The target is an ATPase from Bacillales, or possibly one domain of it. Its binding site spans a helix, several strands and the surrounding loops, and mixes aromatic and methionine side chains with acidic ones.

Target sequence: MAESNVKNSMTQTVEGNNLIFTRVFDAPRDLVFQVLSESEHLKNWWGPNHWTLPVSKMDFREGGSWHYCMESPDGDMKSWGKSFYKEIVEPERIVYEDFFSDEEGTINETMPGMKVILTLIEHEGKTKIVSHTQFSSEEALKSVLDMGVVQGFTETWDKLEAHLERIQ

The starting design is an 84-residue minibinder: MLPFPLIPHLDHAVNSEDGFRKLMKFLREEIEELREMLSKVDPDSEEGKRIKKQIKTVRKMLKYFKKQFKKNKKKFGSEEFLDQ

Predicted structure:
């Protein structure tokens, strides 16, 4: 009765300064890996509802980077970020650090970023994504939780699910 | 304490007075932290210029979220005055 709803929803767990999201996506692992690693795919699903990704410049390799701009629904706010890929094991793992940046791709190295570990696990012909995000402190994590970050990522992962459905 | 890449994912904070108050407090504290960092460097150095630019960006975020909260307050009516 209620168990089918759990299979397709995102769950979250908090462990110290780590936020962990888990969700099963109805797509093969190679396809899920592809949509996580290509700008043309990311432009279709990255960001909460009605936010867009007008800029995505990706050098997807260990030591490469992802420099991106997210734009608010009304177009009034742009938010630039830059990720640095630390480990890539295709098709199962992507590790990166994500930082606030400017339009030129400059970050302030004295300010901490977030470390993200994405693990893709085969699950009966589908893919389970486990995302570990390590924050700079438990207090930083608590602040974003209190401000509703889980809802924002739920929307983003719902868009990922919709994108995967559309391209199959 | 700088989860700035997550700011778009905090968009729902401005749907309540409690969330808005927390978000404003968070962004103002980030400005104060950046000001303290700026006070420890030459403001005309490359690092000083980067910190000034970051402060300006956080101030723009504050202005944006204040505008969104006002819009949401009008949509939701008086119920937004109740702390939740």
């Amino acid at each position: 009765m209620a168990e089918s709803n759990v299979k397709n929803s995102m769950t979250q767990t908090v462990e110290g300064n780590n936020l962990i999201f888990t969700r099963v996506f109805d797509a093969p692992r190679d396809l899920v890996f592809q949509v996580l690693s290509e700008s043309e795919h990311l432009k279709n699903w990255w960001g909460p509802n009605h936010w867009t990704l007008p800029v995505s410049k990706m050098d997807f390799r260990e030591g490469g980077s992802w420099h991106y701009c997210m734009e608010s629904p009304d177009g009034d706010m742009k938010s630039w970020g830059k990720s640095f890929y630390k480990e890539i094991v295709e098709p199962e793992r992507i590790v990166y650090e994500d930082f606030f940046s400017d339009e030129e791709g400059t970050i302030n190295e004295t300010m901490p970023g977030m470390k993200v570990i994405l693990t893709l696990i085969e699950h009966e012909g589908k893919t389970k994504i486990v995302s570990h995000t390590q924050f700079s402190s438990e207090e930083a994590l608590k602040s974003v939780l209190d401000m509703g970050v889980v809802q924002g990522f739920t929307e983003t992962w719902d868009k990922l699910e919709a994108h995967l459905e559309r391209i199959q | 304490m700088l989860p700035f890449p997550l700011i778009p994912h905090l968009d729902h904070a401005v749907n309540s007075e409690d969330g808005f108050r927390k978000l404003m407090k968070f962004l103002r504290e980030e400005i104060e932290e950046l000001r303290e960092m700026l006070s420890k460097v030459d403001p005309d150095s490359e690092e000083g210029k980067r910190i000034k630019k970051q402060i300006k960006t956080v101030r723009k975020m504050l202005k944006y979220f204040k505008k969104q909260f006002k819009k949401n307050k009008k949509k939701f009516g008086s119920e937004e005055f109740l702390d939740q």

All structures are predictions, and each mutation's effect on binding is computed from them, not measured. Every variant is made from, and compared with, the reference: the best design so far.

What does H12G do in the binder's first helix? Predicted binding is about the same. His12 lies against the target's Gln151 and hydrogen-bonds to Glu155, while glycine only grazes Met147. The histidine's contacts appear dispensable, and the starting design remains the reference.

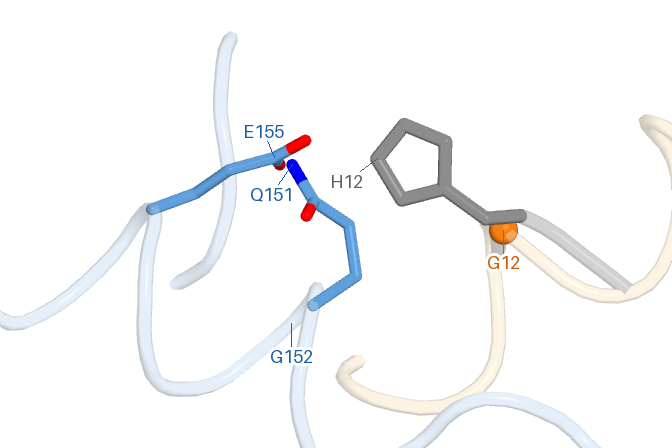
H12G beside Gln151 and Glu155, with the old side chain gray, the new one orange and target residues blue. Each close-up shows one of several predicted models, with close polar atoms joined by dashes; a bond that most other predictions lack is treated as absent in the text.

How does P5M, earlier in that helix, fare? It too is a comparable predicted binder. Methionine keeps proline's contacts with the target's Asp98 and Met114, but trades Phe99 and Phe100 for Trp46 and Tyr96. The longer nonpolar chain seems to exchange one patch for another without net gain.

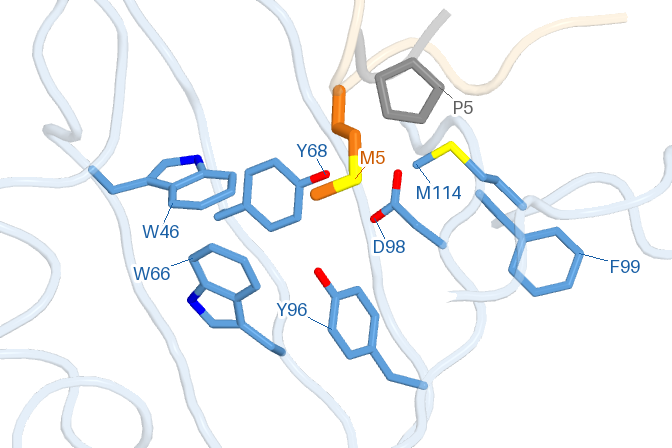
P5M with the target's Trp46, Tyr96, Asp98, Phe99 and Met114.

What about P8Q in the same helix? This variant is a poorer predicted binder. Pro8 rests against the target's Trp51, Met70 and Ser79; glutamine keeps the first two and reaches Pro48 instead of Ser79. The binder's Pro5 also loses Phe100, and its His9 loses Trp46. A compact ring may suit this largely nonpolar spot better than a flexible amide.

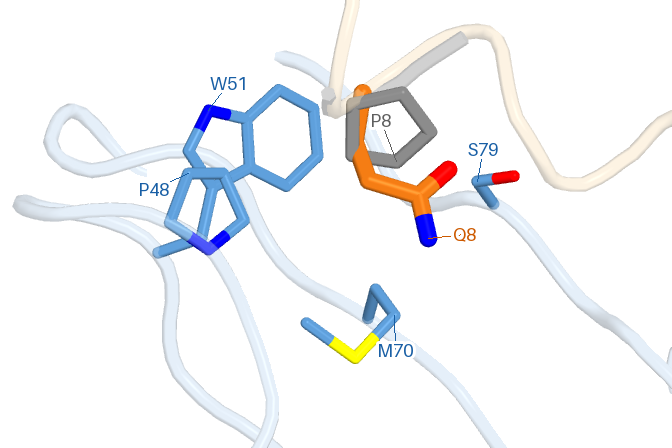
P8Q with the target's Pro48, Trp51, Met70 and Ser79.

What happens with K22L in the second helix? The result is a better predicted binder, and it becomes the reference. Lysine touches the target's Asp146, whereas leucine meets Met147, joining the binder's Leu10, Leu23 and Phe26 around that methionine. The binder's Ala13 also gains a backbone-to-backbone hydrogen bond with Met147. Fuller nonpolar cover for the methionine is a plausible reason for the gain.

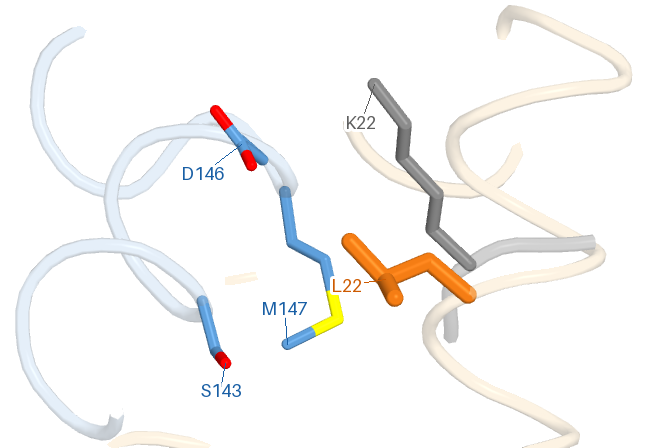
K22L with the target's Ser143, Asp146 and Met147.

Does F4L, at the start of the first helix, matter? Predicted binding hardly moves, so the K22L design stays. Leucine contacts the target's Phe100 and Met111 just as phenylalanine does, suggesting that nonpolar bulk serves here without an aromatic ring.

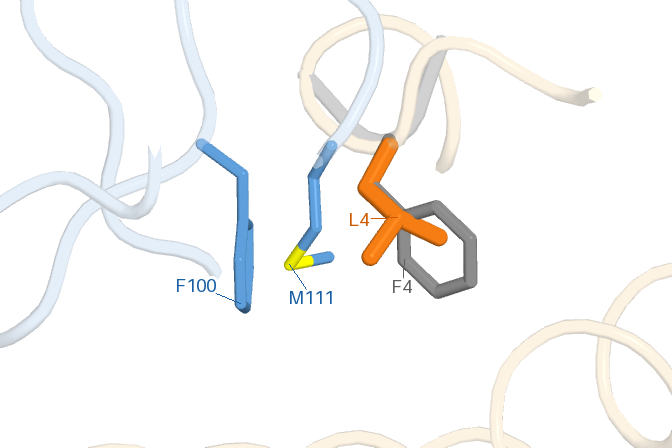
F4L with the target's Phe100 and Met111.

How does H9Q, midway along that helix, compare? It is neither a better nor a poorer predicted binder. Glutamine gives up histidine's contacts with the target's Trp46, Pro48 and Gly152, but still touches Phe153 and hydrogen-bonds to Thr156. A new hydrogen bond to the backbone of Phe153 may offset the lost packing.

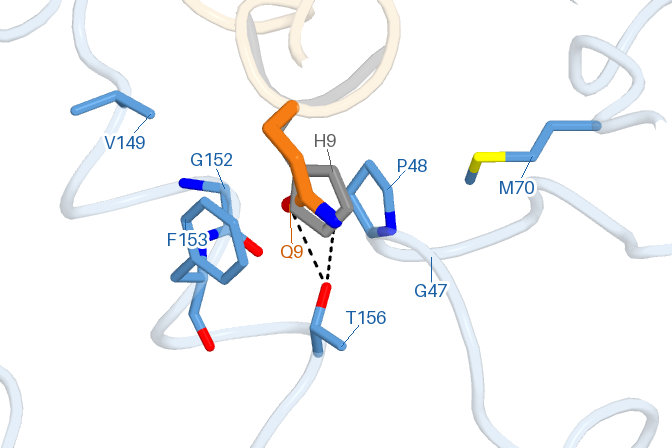
H9Q with the target's Pro48, Gly152, Phe153 and Thr156.

What follows from F26M in the second helix? The prediction is essentially unchanged. Phenylalanine touches the target's Ser143 and Met147, methionine only Ser143. The binder's other nonpolar residues may cover Met147 well enough.

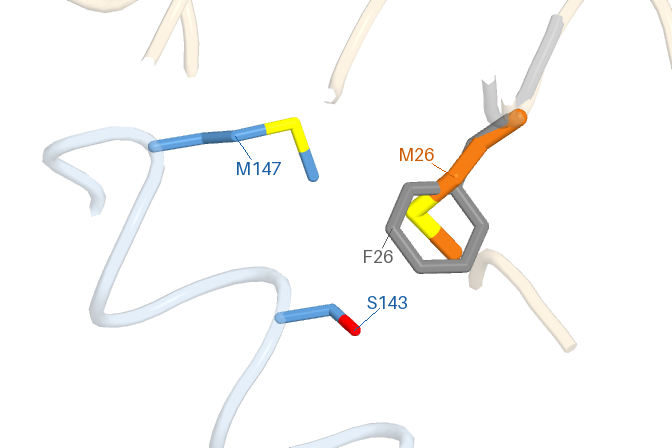
F26M with the target's Ser143 and Met147.

And A13Q, in the first helix? It makes a poorer predicted binder. Alanine nestles against the target's Met147, and their backbones share a hydrogen bond. Glutamine bonds to the Met147 backbone but loses the packing, while the binder's His9 loses Trp46 and its bond to Thr156. The larger side chain may unsettle the helix.

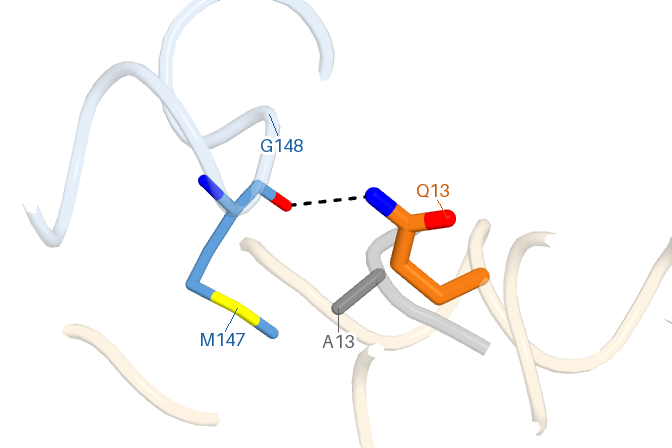
A13Q with the target's Met147 and Gly148.

What does P5D do in the first helix? Predicted binding stays level. Aspartate still touches the target's Asp98 and Phe99, but leaves Phe100 and Met114 and puts two negative charges close together. The contacts do not explain why this is tolerated.

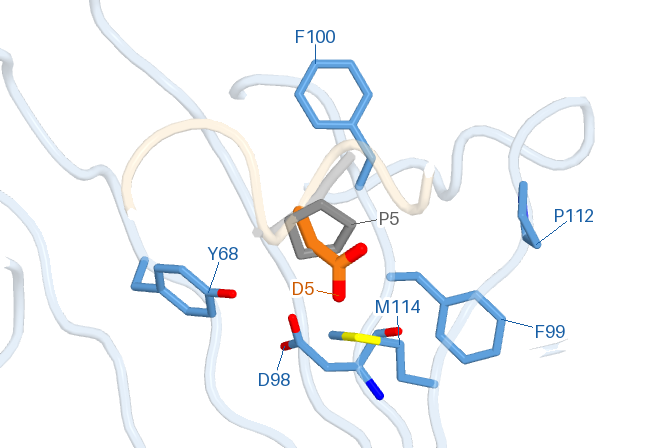
P5D with the target's Asp98, Phe99, Phe100 and Met114.

How about P5S at the same position? Serine gives a better predicted binder, and the new reference carries K22L/P5S. Proline's nonpolar contacts give way to a hydrogen bond with the target's Asp98. A small, neutral hydroxyl can donate to that carboxylate, which may explain a gain that neither methionine nor aspartate offers.

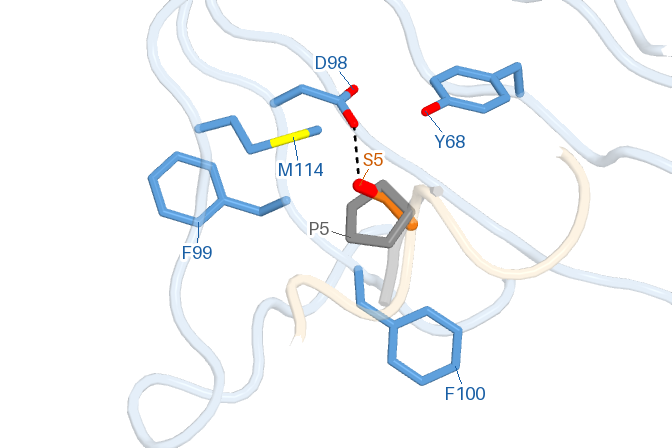
P5S with the target's Tyr68, Asp98, Phe99 and Phe100.

How does serine fare further along the helix, in A13S? This is a poorer predicted binder. Serine still touches the target's Met147, but the backbone hydrogen bond disappears. Since both serine and glutamine lose ground, the position may need a side chain that is both small and nonpolar.

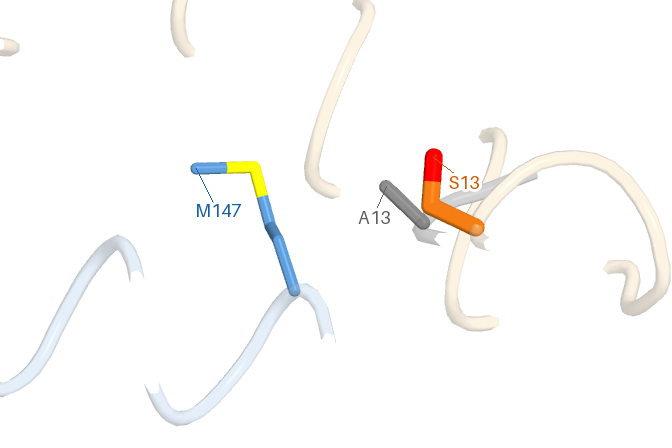
A13S with the target's Met147.

What is the effect of K71Q in the third helix? There is no clear change in predicted binding. Lysine only brushes the target's Asp74 and glutamine makes no lasting contact, so there seems little to lose.

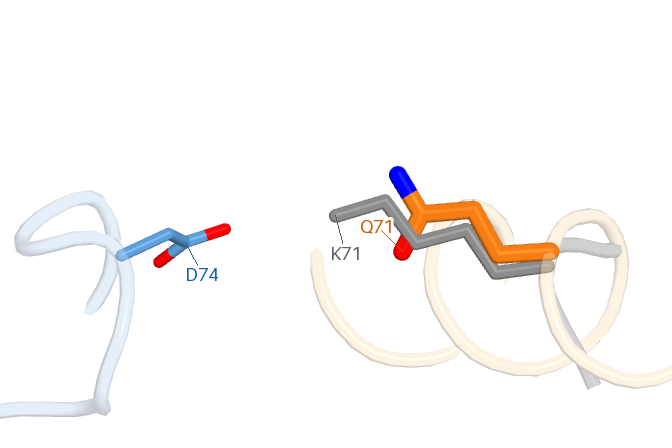
K71Q with the target's Asp74.

What happens with H9N in the first helix? A poorer predicted binder results. Of histidine's partners on the target, asparagine keeps only Gly152, losing Trp46, Pro48, Phe153 and the hydrogen bond to Thr156. It is one carbon shorter than the tolerated glutamine, so reach probably matters.

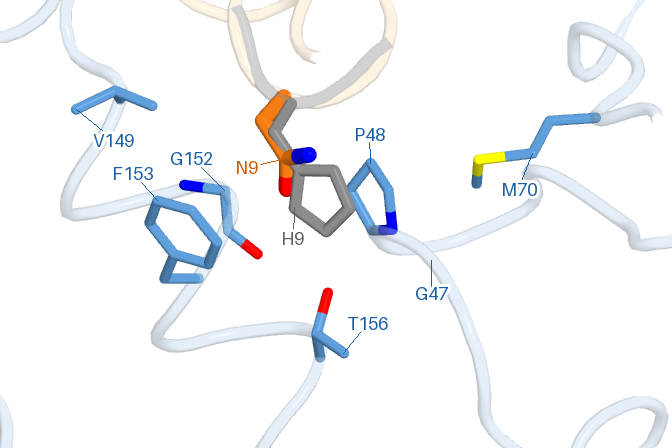
H9N with the target's Pro48, Gly152, Phe153 and Thr156.

Does K67H, in the third helix, change anything? The variant is a similar predicted binder. Lysine forms salt bridges with the target's Asp74 and Asp76, while histidine has no persistent partner. These bridges may be worth little because water competes for surface charges.

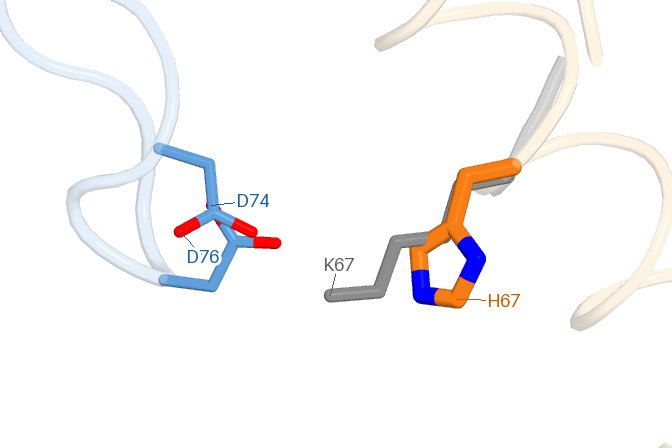
K67H with the target's Asp74 and Asp76.

And E33Q, in the second helix? Predicted binding is again about even. Neither side chain holds a contact with the target, consistent with the charge here mattering little. The reference is still K22L/P5S.

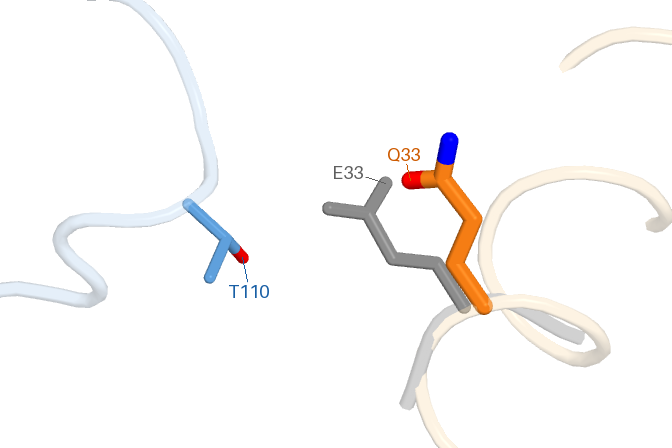
E33Q with the target's Thr110.

What do M1K/H9W/H12N/Q68K do together? They yield a better predicted binder, and all four enter the reference. Trp9 keeps histidine's partners on the target, including the hydrogen bond to Thr156, and adds Gly47 and Met70. Asn12 preserves the Gln151 contact and the bond to Glu155. Lys1, in the opening loop, touches Pro112 as methionine does, while Lys68, in the third helix, gives up glutamine's hydrogen bond to Asp74. Tryptophan's broad ring and hydrogen-bond donor suit its surroundings, but no variant isolates it, so the gain belongs to the set.

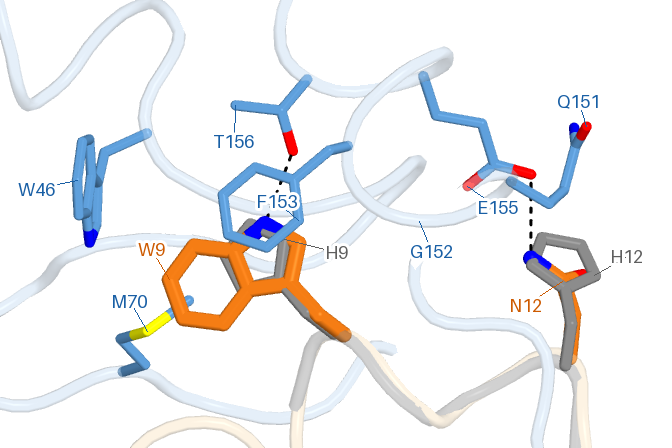
H9W and H12N with the target's Trp46, Met70, Gln151, Phe153, Glu155 and Thr156.

How does L2I, in the opening loop, compare? It is a roughly equal predicted binder and is not kept. Isoleucine retains the target's Met147 and adds Val144, while the binder's Pro3 leaves Val144 and picks up Pro112. The nonpolar contacts seem merely redistributed.

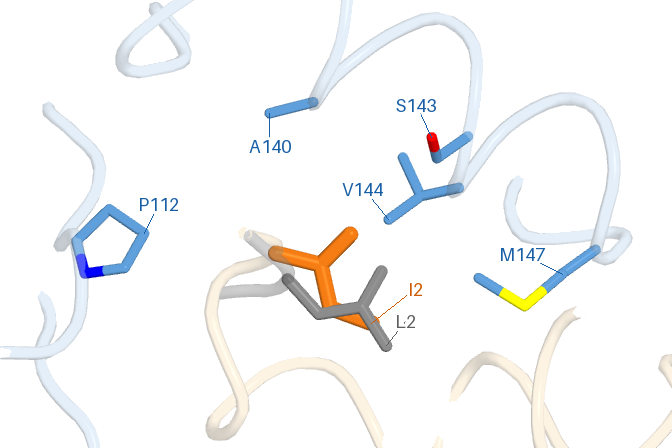
L2I with the target's Pro112, Val144 and Met147.

What does A13L do in the first helix? Leucine makes a poorer predicted binder. It only skims the target's Met147, where alanine sits closely, and the binder's Leu10 loses Val144. Being nonpolar is apparently not enough; the extra bulk probably disturbs a close fit.

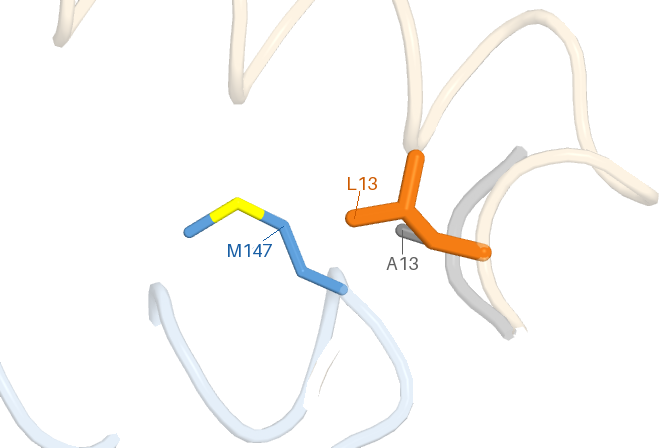
A13L with the target's Met147.

The best design carries M1K/P5S/H9W/H12N/K22L/Q68K. It is a far better predicted binder than the start, and its interface is modelled with confidence.

Its sequence: KLPFSLIPWLDNAVNSEDGFRLLMKFLREEIEELREMLSKVDPDSEEGKRIKKQIKTVRKMLKYFKKKFKKNKKKFGSEEFLDQ

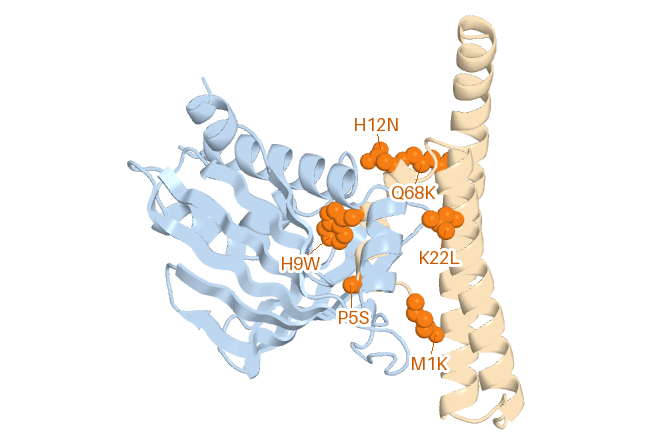
The whole final complex, with the target pale blue, the binder pale orange and side chains that differ from the start as orange spheres.

The predictions favor a closely fitted first helix, with nonpolar cover for the target's Met147 from the binder's Leu10, Ala13, Leu22, Leu23 and Phe26. They prefer alanine at position 13, leucine over lysine at 22, and proline over glutamine at 8, against the target's Trp51 and Met70. Position 5 does best with serine, a small neutral donor for the target's Asp98. Position 9 appears to need enough reach to touch the target's Phe153 and hydrogen-bond to Thr156, as histidine, glutamine and the best design's tryptophan all do.

The binder's Leu6, against the target's Met114, Phe135 and Phe153, and its Met61 and Tyr64, against Met77, also carry the modelled interface but are untested. Binder positions 2, 4 and 26 accept the nonpolar swaps tried, and 12, 33, 67 and 71 tolerate losing a polar contact or a charge. The predictions argue against bulk or polarity at 13, glutamine at 8 and a side chain as short as asparagine at 9.